# Mutating a minibinder against a bifunctional adenosylcobalamin biosynthesis protein

The target is the bifunctional adenosylcobalamin biosynthesis protein from Agarivorans.

Target sequence: MMISLVLGGIRSGKSAWAEQQFKSNSELKPVYIATAKASDEEMSQRIAHHRSLRKASFETHELDYSKEVLSQVVLSYAAKKQPILLECMSTWLGWWLCTNKSVDQQLLDIQQQSATLLASLDELDSDLVIVSNEVGLGLVSDNAMGRRFADELGRLNQALAAKADKVVFVSAGLPLVLKE

Starting minibinder: SSVEEQEKAVQDAFLLAMIYVEEGTRETNGEIRESIEEALKAAKGYILKEQYEFIIGILEEALAQ

Structure prediction before any mutation:
């Protein structure tokens, strides 16, 4: 079992590099856990088609925030010994800021969900590749919520890096190994 | 609509924005922005100003590339 964290900016090539870490000749088809799902049926079909062209060698699991907890989904696929590509932590974390809760409660939810996910990584029985954004390389605008998002993402990335066996920063499609 | 429907519209708009930004698409910048603003329209009047600025800011920062 090996945990890898892949960091990069928007359009850095981080997703393509992470996908390339999976071999198509394995006994089990890897699962792509997508933290984003479109709710509109027409858009959902476009996204599913787009993903099938990009992720053809993967089984796709789109996270349903109303019915599922990310850590439990990860553990369920790991228990099947399926290699897991999790993409991406930025979307997952930002979702909690889009609830109708106070700022204090949003931050507590992020902290609790992050702690639960991090604890589940100690129990993992399968290979996991996690994709996340490096703070300050696009994605975040200068406003209060954007700064809160960047702070919490930076904390999560540091905690994930501490749990990971390998950490790679991808820039211009090229990997820089930060930890191995 | 209800508070739950408002929350869902904001969440859906955020997820759609992240899909466009992170997964890439062949749509023009105008088409992408229009899609996000239409999704946010369902939450307009219920969306917090900070949430609107956050979601649009993500899109604008990425599309400025």
């Amino acid at each position: 079992m090996m945990i890898s964290l892949v960091l990069g900016g928007i359009r850095s090539g981080k997703s393509a590099w992470a996908e390339q870490q999976f071999k198509s000749n394995s006994e089990l088809k890897p699962v792509y856990i997508a933290t984003a799902k479109a709710s509109d049926e027409e858009m959902s079909q476009r996204i599913a088609h787009h993903r099938s062209l990009r992720k053809a060698s993967f089984e796709t699991h789109e996270l349903d925030y109303s019915k599922e907890v990310l850590s439990q989904v990860v553990l369920s696929y790991a228990a099947k010994k399926q290699p897991i590509l999790l993409e991406c932590m930025s979307t997952w974390l930002g979702w909690w800021l889009c609830t109708n809760k106070s700022v204090d409660q949003q931050l507590l939810d992020i902290q609790q969900q992050s702690a639960t996910l991090l604890a589940s990584l100690d129990e993992l029985d399968s290979d996991l590749v996690i994709v996340s954004n490096e703070v300050g390389l696009g994605l975040v605008s200068d406003n209060a919520m954007g700064r809160r998002f960047a702070d919490e993402l930076g904390r999560l990335n540091q905690a994930l890096a501490a749990k990971a066996d390998k950490v790679v920063f991808v820039s211009a499609g090229l990997p820089l190994v930060l930890k191995e | 609509s209800s508070v739950e429907e408002q929350e869902k519209a904001v969440q859906d708009a955020f997820l759609l924005a992240m899909i466009y930004v992170e997964e890439g698409t062949r749509e023009t910048n105008g088409e992408i922005r229009e899609s996000i603003e239409e999704a946010l329209k369902a939450a307009k009047g219920y969306i917090l100003k900070e949430q609107y600025e956050f979601i649009i800011g993500i899109l604008e920062e990425a599309l400025a590339q």

Nothing here is measured: the structures come from a prediction model, and each mutation's effect is inferred from its interface score.

## Step 1: p.Glu50Arg + p.Ile58Gly

The modelled interaction gets much weaker, so the starting design remains the baseline. Both positions lie in the binder's third helix. Glu50 forms a salt bridge with target Arg148 and rests against target Met145. Arginine keeps the Met145 contact and reaches the target's Val103 and Lys101 backbone, but its positive charge cannot pair with Arg148.

Binder Ile58 lies against target Leu139, whereas glycine, which has no side chain and tends to destabilize helices, only grazes target Ser141. Either mutation could account for the loss.

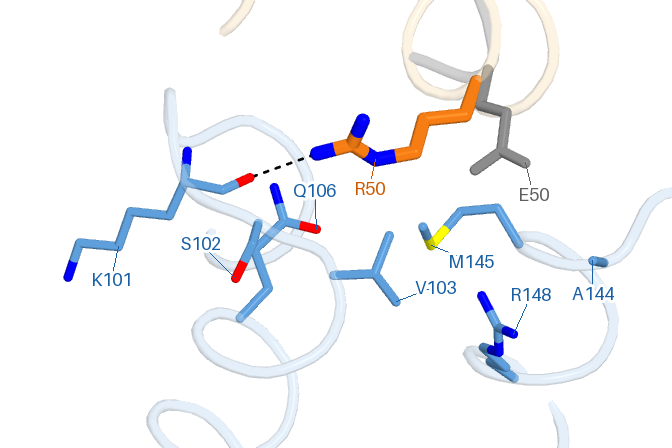
Close-up of p.Glu50Arg, with the old side chain in gray, the new one in orange and target residues, including Lys101, Met145 and Arg148, in blue. Each close-up shows one of several predicted models, with close polar atoms joined by dashes; the text follows the consensus of the predictions, so the two can differ.

## Step 2: p.Phe14Tyr

This mutation brings a predicted gain and becomes the baseline. In the binder's first helix, Phe14 nestles against target Thr91, Gly94, Trp95 and Cys98. Tyrosine preserves all of that and adds hydrogen bonds to the backbone of target Ser90 and Thr91. The likely lesson is that a hydroxyl pays off when it finds polar partners without disturbing the ring's fit. Elsewhere, binder Thr25, Glu31 and Phe54 pick up contacts with target His50, Arg46 and Val140, respectively.

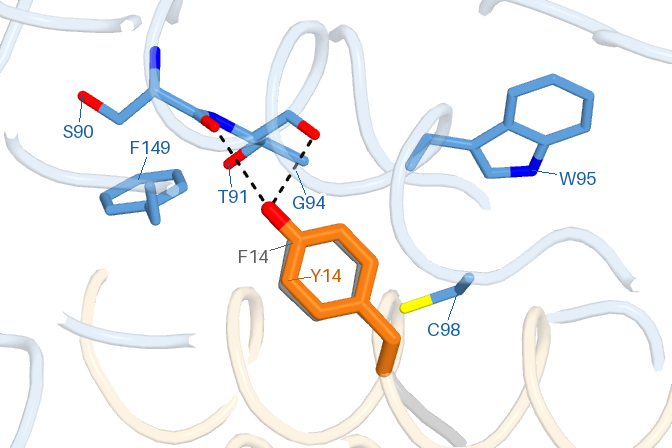
The p.Phe14Tyr site with target Ser90, Thr91, Gly94, Trp95 and Cys98.

## Step 3: p.Glu23Trp

The variant is far inferior by the score and is dropped. Glu23, at the end of the binder's first helix, makes a salt bridge with target Arg51. Tryptophan is bulky and uncharged, so it cannot replace that pairing. The model finds no reliable placement for this binder, which leaves the new contacts unknown.

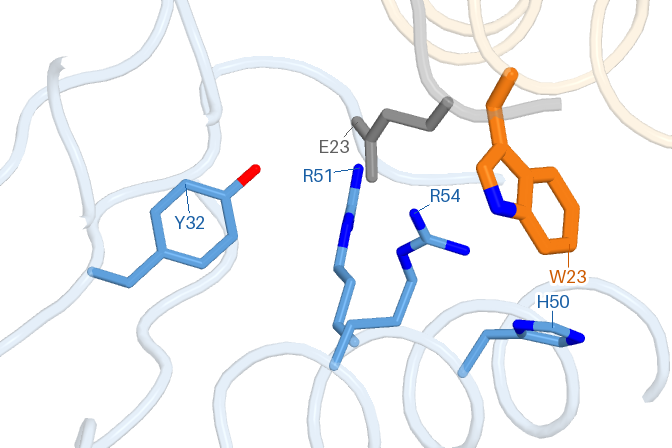
The p.Glu23Trp variant laid onto the baseline pose, near target Tyr32, His50, Arg51 and Arg54.

## Step 4: p.Glu22Val

A large predicted loss follows, and the baseline stands. Binder Glu22, also in the first helix, forms a salt bridge with target Lys14 and a hydrogen bond with target Asn133. With valine, the binder's position becomes uncertain. A short, nonpolar side chain is probably a poor match for these polar partners.

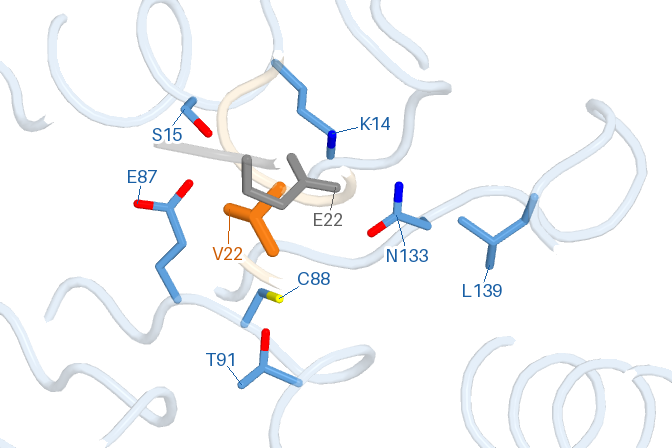
The p.Glu22Val site with target Lys14, Thr91 and Asn133.

## Step 5: p.Gln65Asn

The score is essentially unchanged, so Gln65 stays. This last residue of the binder lies in a loop against target Ile10 and Arg11. Asparagine, the same amide on a shorter stalk, keeps the Ile10 contact and forms a backbone hydrogen bond with Arg11. The small rearrangement seems to matter little at a chain end.

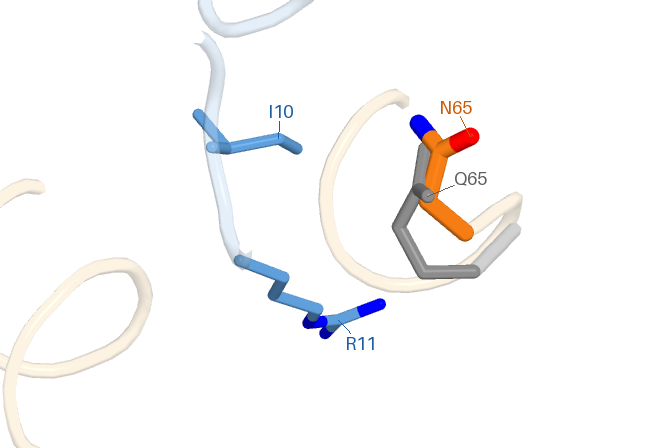
The p.Gln65Asn site beside target Ile10 and Arg11.

## Step 6: p.Tyr14Met + p.Met18Tyr

Swapping these residues in the binder's first helix makes the modelled interaction much weaker, and the swap is discarded. Met14 still touches target Thr91 and Gly94, but gives up Trp95, Cys98 and the tyrosine's hydrogen bonds. At binder position 18, methionine lies against target Ser90, Thr91 and Leu139, while tyrosine meets Glu87, Cys88 and Thr91.

The binder shifts, gaining contacts near target Lys37 and Ser39 while its Glu7 loses hold of target Thr99 and Asn100. The ring and the flexible chain appear not to be interchangeable, though their separate effects are unknown.

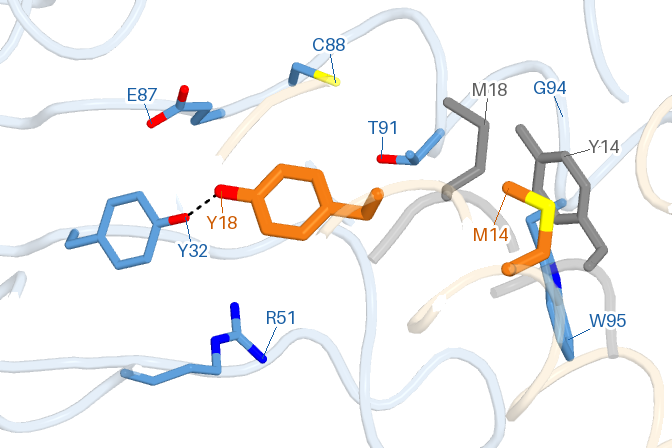
Close-up of p.Tyr14Met + p.Met18Tyr with target Glu87, Cys88, Thr91, Gly94 and Trp95.

## Step 7: p.Ser35Ala

There is no clear predicted gain or loss, and the baseline keeps serine. Position 35, in the binder's second helix, only brushes target Met43 with either side chain. The serine hydroxyl evidently contributes little to the interface.

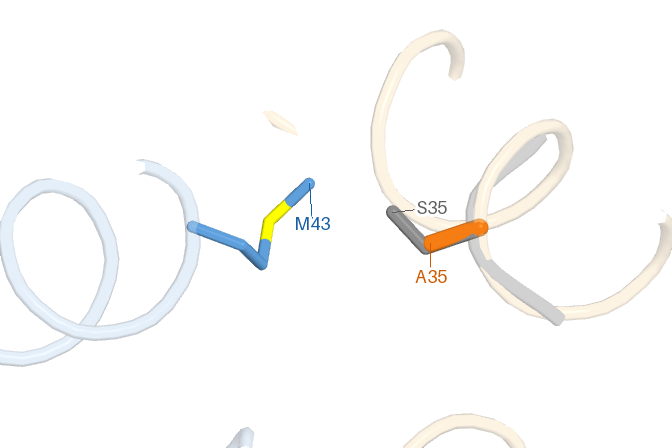
The p.Ser35Ala site near target Met43.

## Step 8: p.Glu22Arg + p.Glu50Asp

This pair is far inferior by the score and is set aside. Arginine puts a positive charge where binder Glu22 pairs with target Lys14. Aspartate keeps the charge of binder Glu50 but has less reach toward target Arg148. No dependable arrangement of the complex emerges, and this step alone cannot separate the mutations' effects.

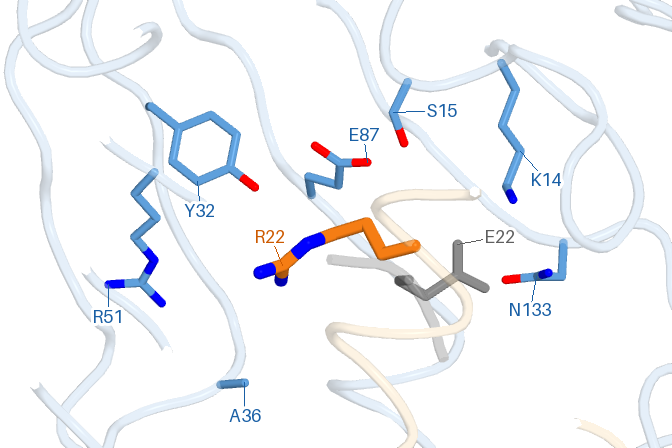
The p.Glu22Arg site with target Lys14, Arg51, Glu87 and Asn133.

## Step 9: p.Gln11Met

The modelled interaction weakens, so glutamine is retained. Gln11, in the binder's first helix, rests against target Trp95 and Cys98. Methionine keeps both and adds Thr99. Other contacts reshuffle: binder Glu27 gains a salt bridge with target Arg46, while binder Glu7 and Leu15 lose target Thr99 and Tyr65, respectively. The local contacts do not explain the loss, and they show that touching more residues need not help.

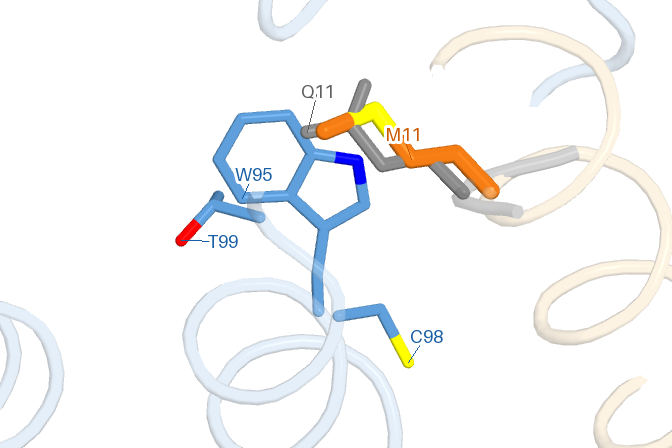
The p.Gln11Met site with target Trp95, Cys98 and Thr99.

## Step 10: p.Glu23Asp + p.Glu61Lys

The result is a large predicted loss, and neither mutation is kept. Binder Asp23 has no stable contact with the target, suggesting that it is too short to preserve the salt bridge to target Arg51. In the binder's third helix, Glu61 lies against target Leu139 and Val140, whereas lysine hydrogen-bonds to the backbone of target Gly138. The whole binder moves, and its Asp12 loses a hydrogen bond to target Ser39. Either mutation may drive the shift.

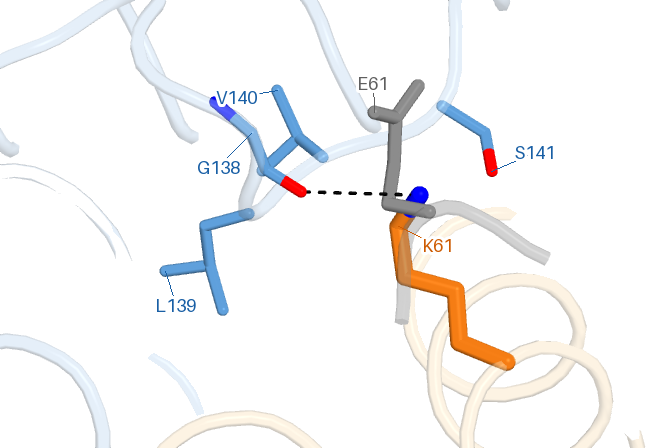
Close-up of p.Glu61Lys, with the old binder laid onto the new pose, near target Gly138, Leu139 and Val140.

## Step 11: p.Glu22Arg

On its own, this mutation is far inferior by the score and is rejected. Again the model cannot settle where the binder sits. Arginine at binder position 22 is thus enough to produce a loss like that in step 8, which leaves the effect of Asp50 open. Since valine also fares badly, the shared cause is plausibly removal of the carboxylate facing target Lys14 and Asn133, with charge repulsion a possible extra cost for arginine.

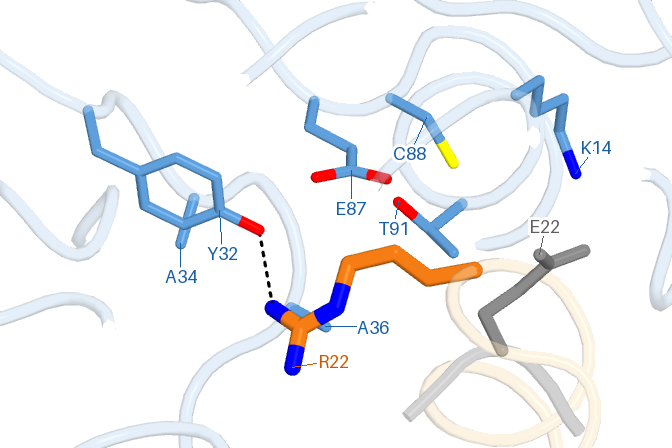
The p.Glu22Arg site with target Lys14, Tyr32, Glu87 and Thr91.

## Step 12: p.Ile58Lys

The modelled interaction gets weaker, and Ile58 stays. Lysine in the binder's third helix leaves target Leu139 and leans against target Phe149. Binder Met18 also loses its contacts with target Ser90 and Leu139. Together with the glycine variant in step 1, this suggests that a substantial nonpolar side chain here supports the hydrophobic cluster around Leu139.

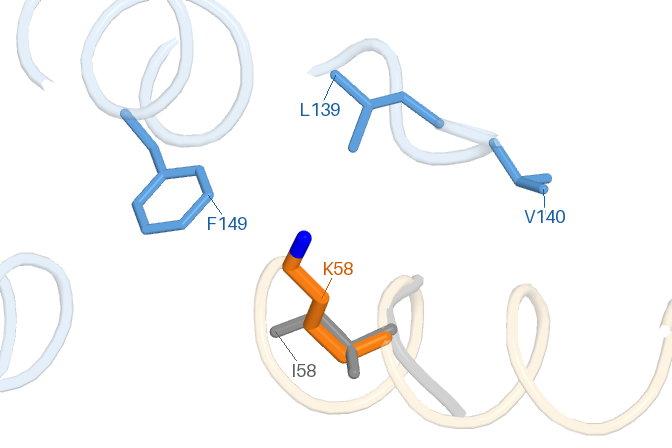
The p.Ile58Lys site with target Leu139, Val140 and Phe149.

## Step 13: p.Asp12Ser + p.Glu23Phe

This combination gives a predicted loss and is not carried forward. In the binder's first helix, Ser12 preserves the hydrogen bond that aspartate makes to target Ser39. Phe23 trades the salt bridge with target Arg51 for contact with target His50 and Arg54, and neighboring binder Glu22 loses its links to target Lys14 and Asn133.

Position 23 is the likelier cause, although it is not isolated here. Results with tryptophan, aspartate and phenylalanine all fit a need for both glutamate's charge and its length.

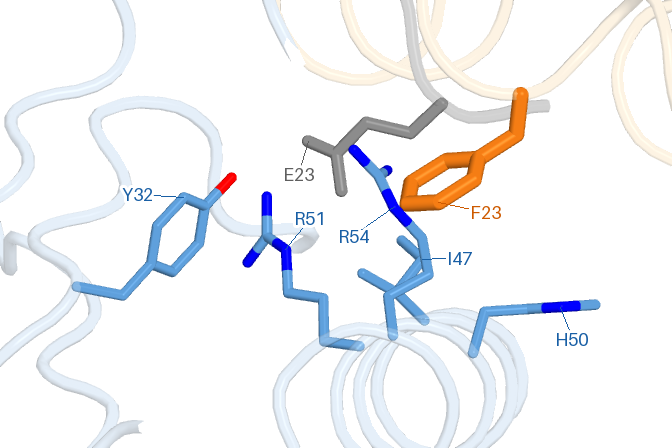
The p.Glu23Phe site with target His50, Arg51 and Arg54.

## Step 14: p.Glu7Thr + p.Tyr14Asp

The modelled interaction becomes far weaker, leaving the baseline in place. In the binder's first helix, Glu7 touches target Thr99 and Asn100 and hydrogen-bonds to the latter's backbone, which the shorter threonine may not reach. Aspartate replaces the ring of binder Tyr14 with a small charged group, probably ill-suited to the surface around target Gly94 and Trp95. The variant has no trustworthy docked structure, so these explanations remain tentative.

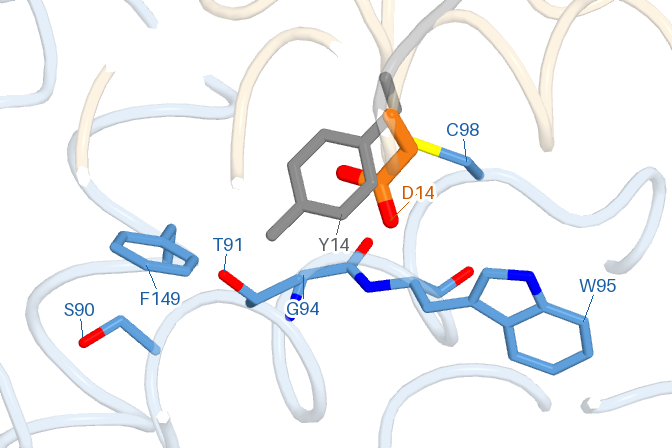
The p.Tyr14Asp variant laid onto the baseline pose, near target Thr91, Gly94, Trp95 and Cys98.

## Step 15: p.Leu40Glu + p.Ala62Val

The pair is superior by the score and becomes the baseline. Position 40, in the binder's second helix, makes no lasting target contact as either leucine or glutamate. In the third helix, Ala62 skims target Ile10 and Arg11, and valine skims only Arg11.

Elsewhere, binder Val3 and Leu16 gain contacts with target Asn100 and Met43, respectively, and binder Gln11 hydrogen-bonds to the backbone of target Cys98. Some contacts disappear, including the hydrogen bond from binder Glu22 to target Asn133. The mutated residues' own contacts do not explain the gain. A subtle adjustment of the binder's helices is possible, but neither mutation can be credited alone.

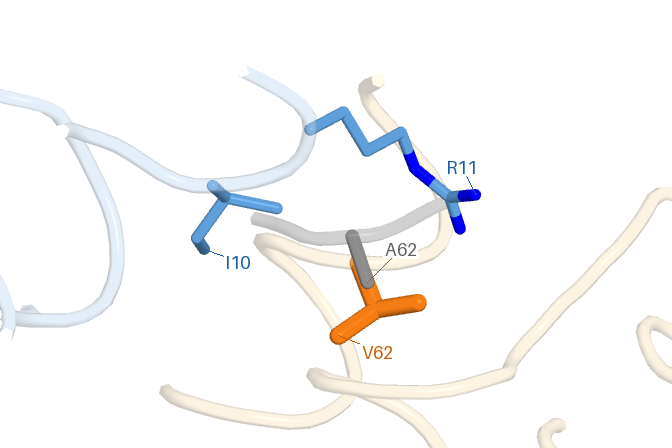
The p.Ala62Val site near target Ile10 and Arg11.

## Step 16: p.Tyr20Phe

The modelled interaction is about as strong as before, so tyrosine stays. Tyr20, in the binder's first helix, only just reaches target Met43, and phenylalanine has no consistent target contact. Unlike the hydroxyl at binder position 14, this one has no hydrogen-bonding partner on the target, which may be why it is dispensable.

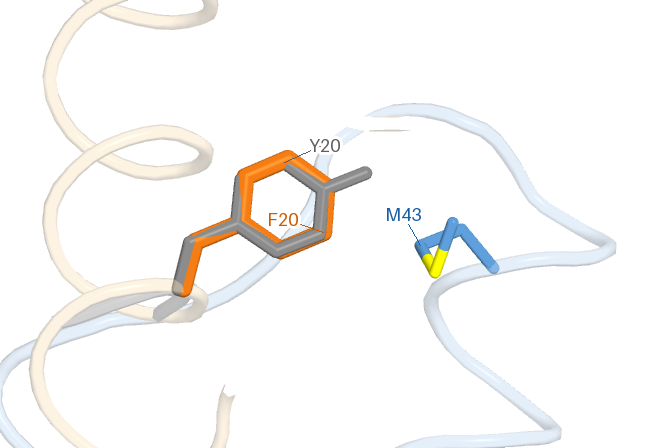
The p.Tyr20Phe site near target Met43.

## Step 17: p.Gln65Asn

Tried on the current baseline, this mutation is again neutral by the score and is not adopted. The binder's terminal glutamine now only grazes target Ile10 and Arg11, and asparagine grazes Arg11 alone. Such marginal contact fits the indifference seen in step 5.

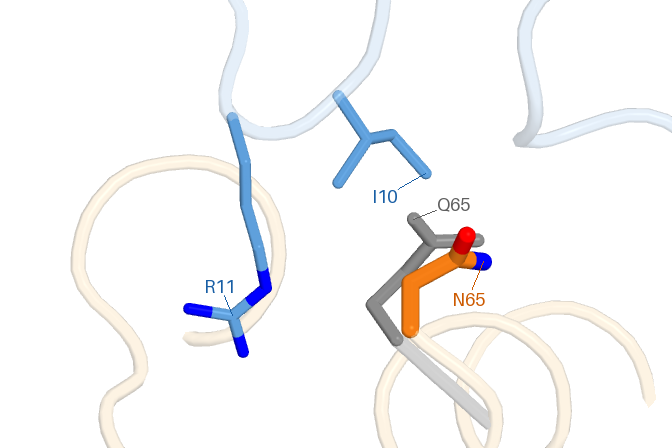
Close-up of p.Gln65Asn with target Ile10 and Arg11.

## Step 18: p.Leu48Val + p.Glu50Leu

A large predicted loss leaves the baseline unchanged. Leu48, in the loop before the binder's third helix, lies against target Thr99 and Asn100, and valine offers less reach. Leucine at binder position 50 might suit target Met145 but cannot form a salt bridge with target Arg148. The model does not place the variant with confidence, and either mutation could be responsible.

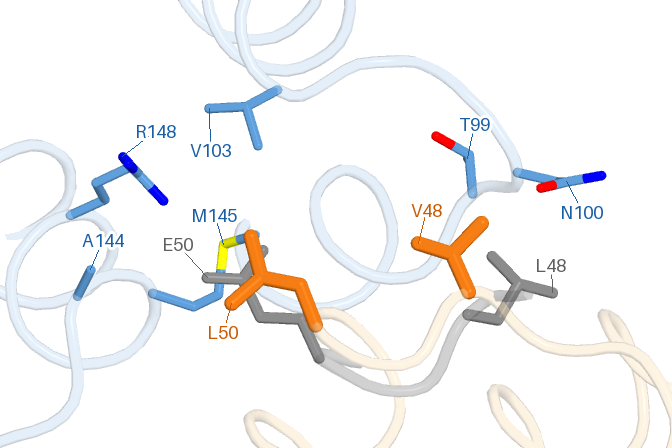
Close-up of p.Leu48Val + p.Glu50Leu with target Thr99, Asn100, Met145 and Arg148.

## The resulting design

The best design carries p.Phe14Tyr + p.Leu40Glu + p.Ala62Val. It is far superior to the starting design by the score, and its interface is predicted with confidence.

Final sequence: SSVEEQEKAVQDAYLLAMIYVEEGTRETNGEIRESIEEAEKAAKGYILKEQYEFIIGILEEVLAQ

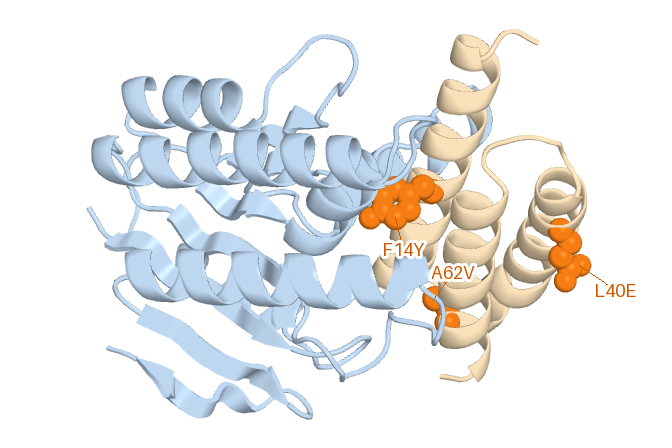
The whole final complex, with the target in pale blue, the binder in pale orange and the side chains that differ from the start as orange spheres.

## What this target wants from a binder

The predictions favor an interface carried by the binder's first and third helices. Binder position 14 suits tyrosine, whose ring lies against target Gly94, Trp95 and Cys98 while it hydrogen-bonds to the nearby backbone. Nonpolar binder residues Leu15, Met18, Ile19 and Phe54 supply further packing, and isoleucine is preferred to lysine at position 58. Polar Gln11, which ends up hydrogen-bonded to target Cys98, does better than methionine.

Glutamate is favored at binder positions 22 and 23. In the final model, Glu22 hydrogen-bonds to target Thr91, having earlier paired with Lys14, and Glu23 engages target His50 and Arg51. Binder Glu50, paired with target Arg148, also looks worth keeping, although it is never mutated alone. Binder Glu40 and Val62 are favored together for reasons that remain unclear, while positions 20, 35 and 65 tolerate the conservative mutations tried.

The predictions argue against neutralizing, reversing or shortening the interface glutamates, removing the ring at binder position 14, or putting a charge into the hydrophobic patch around target Leu139.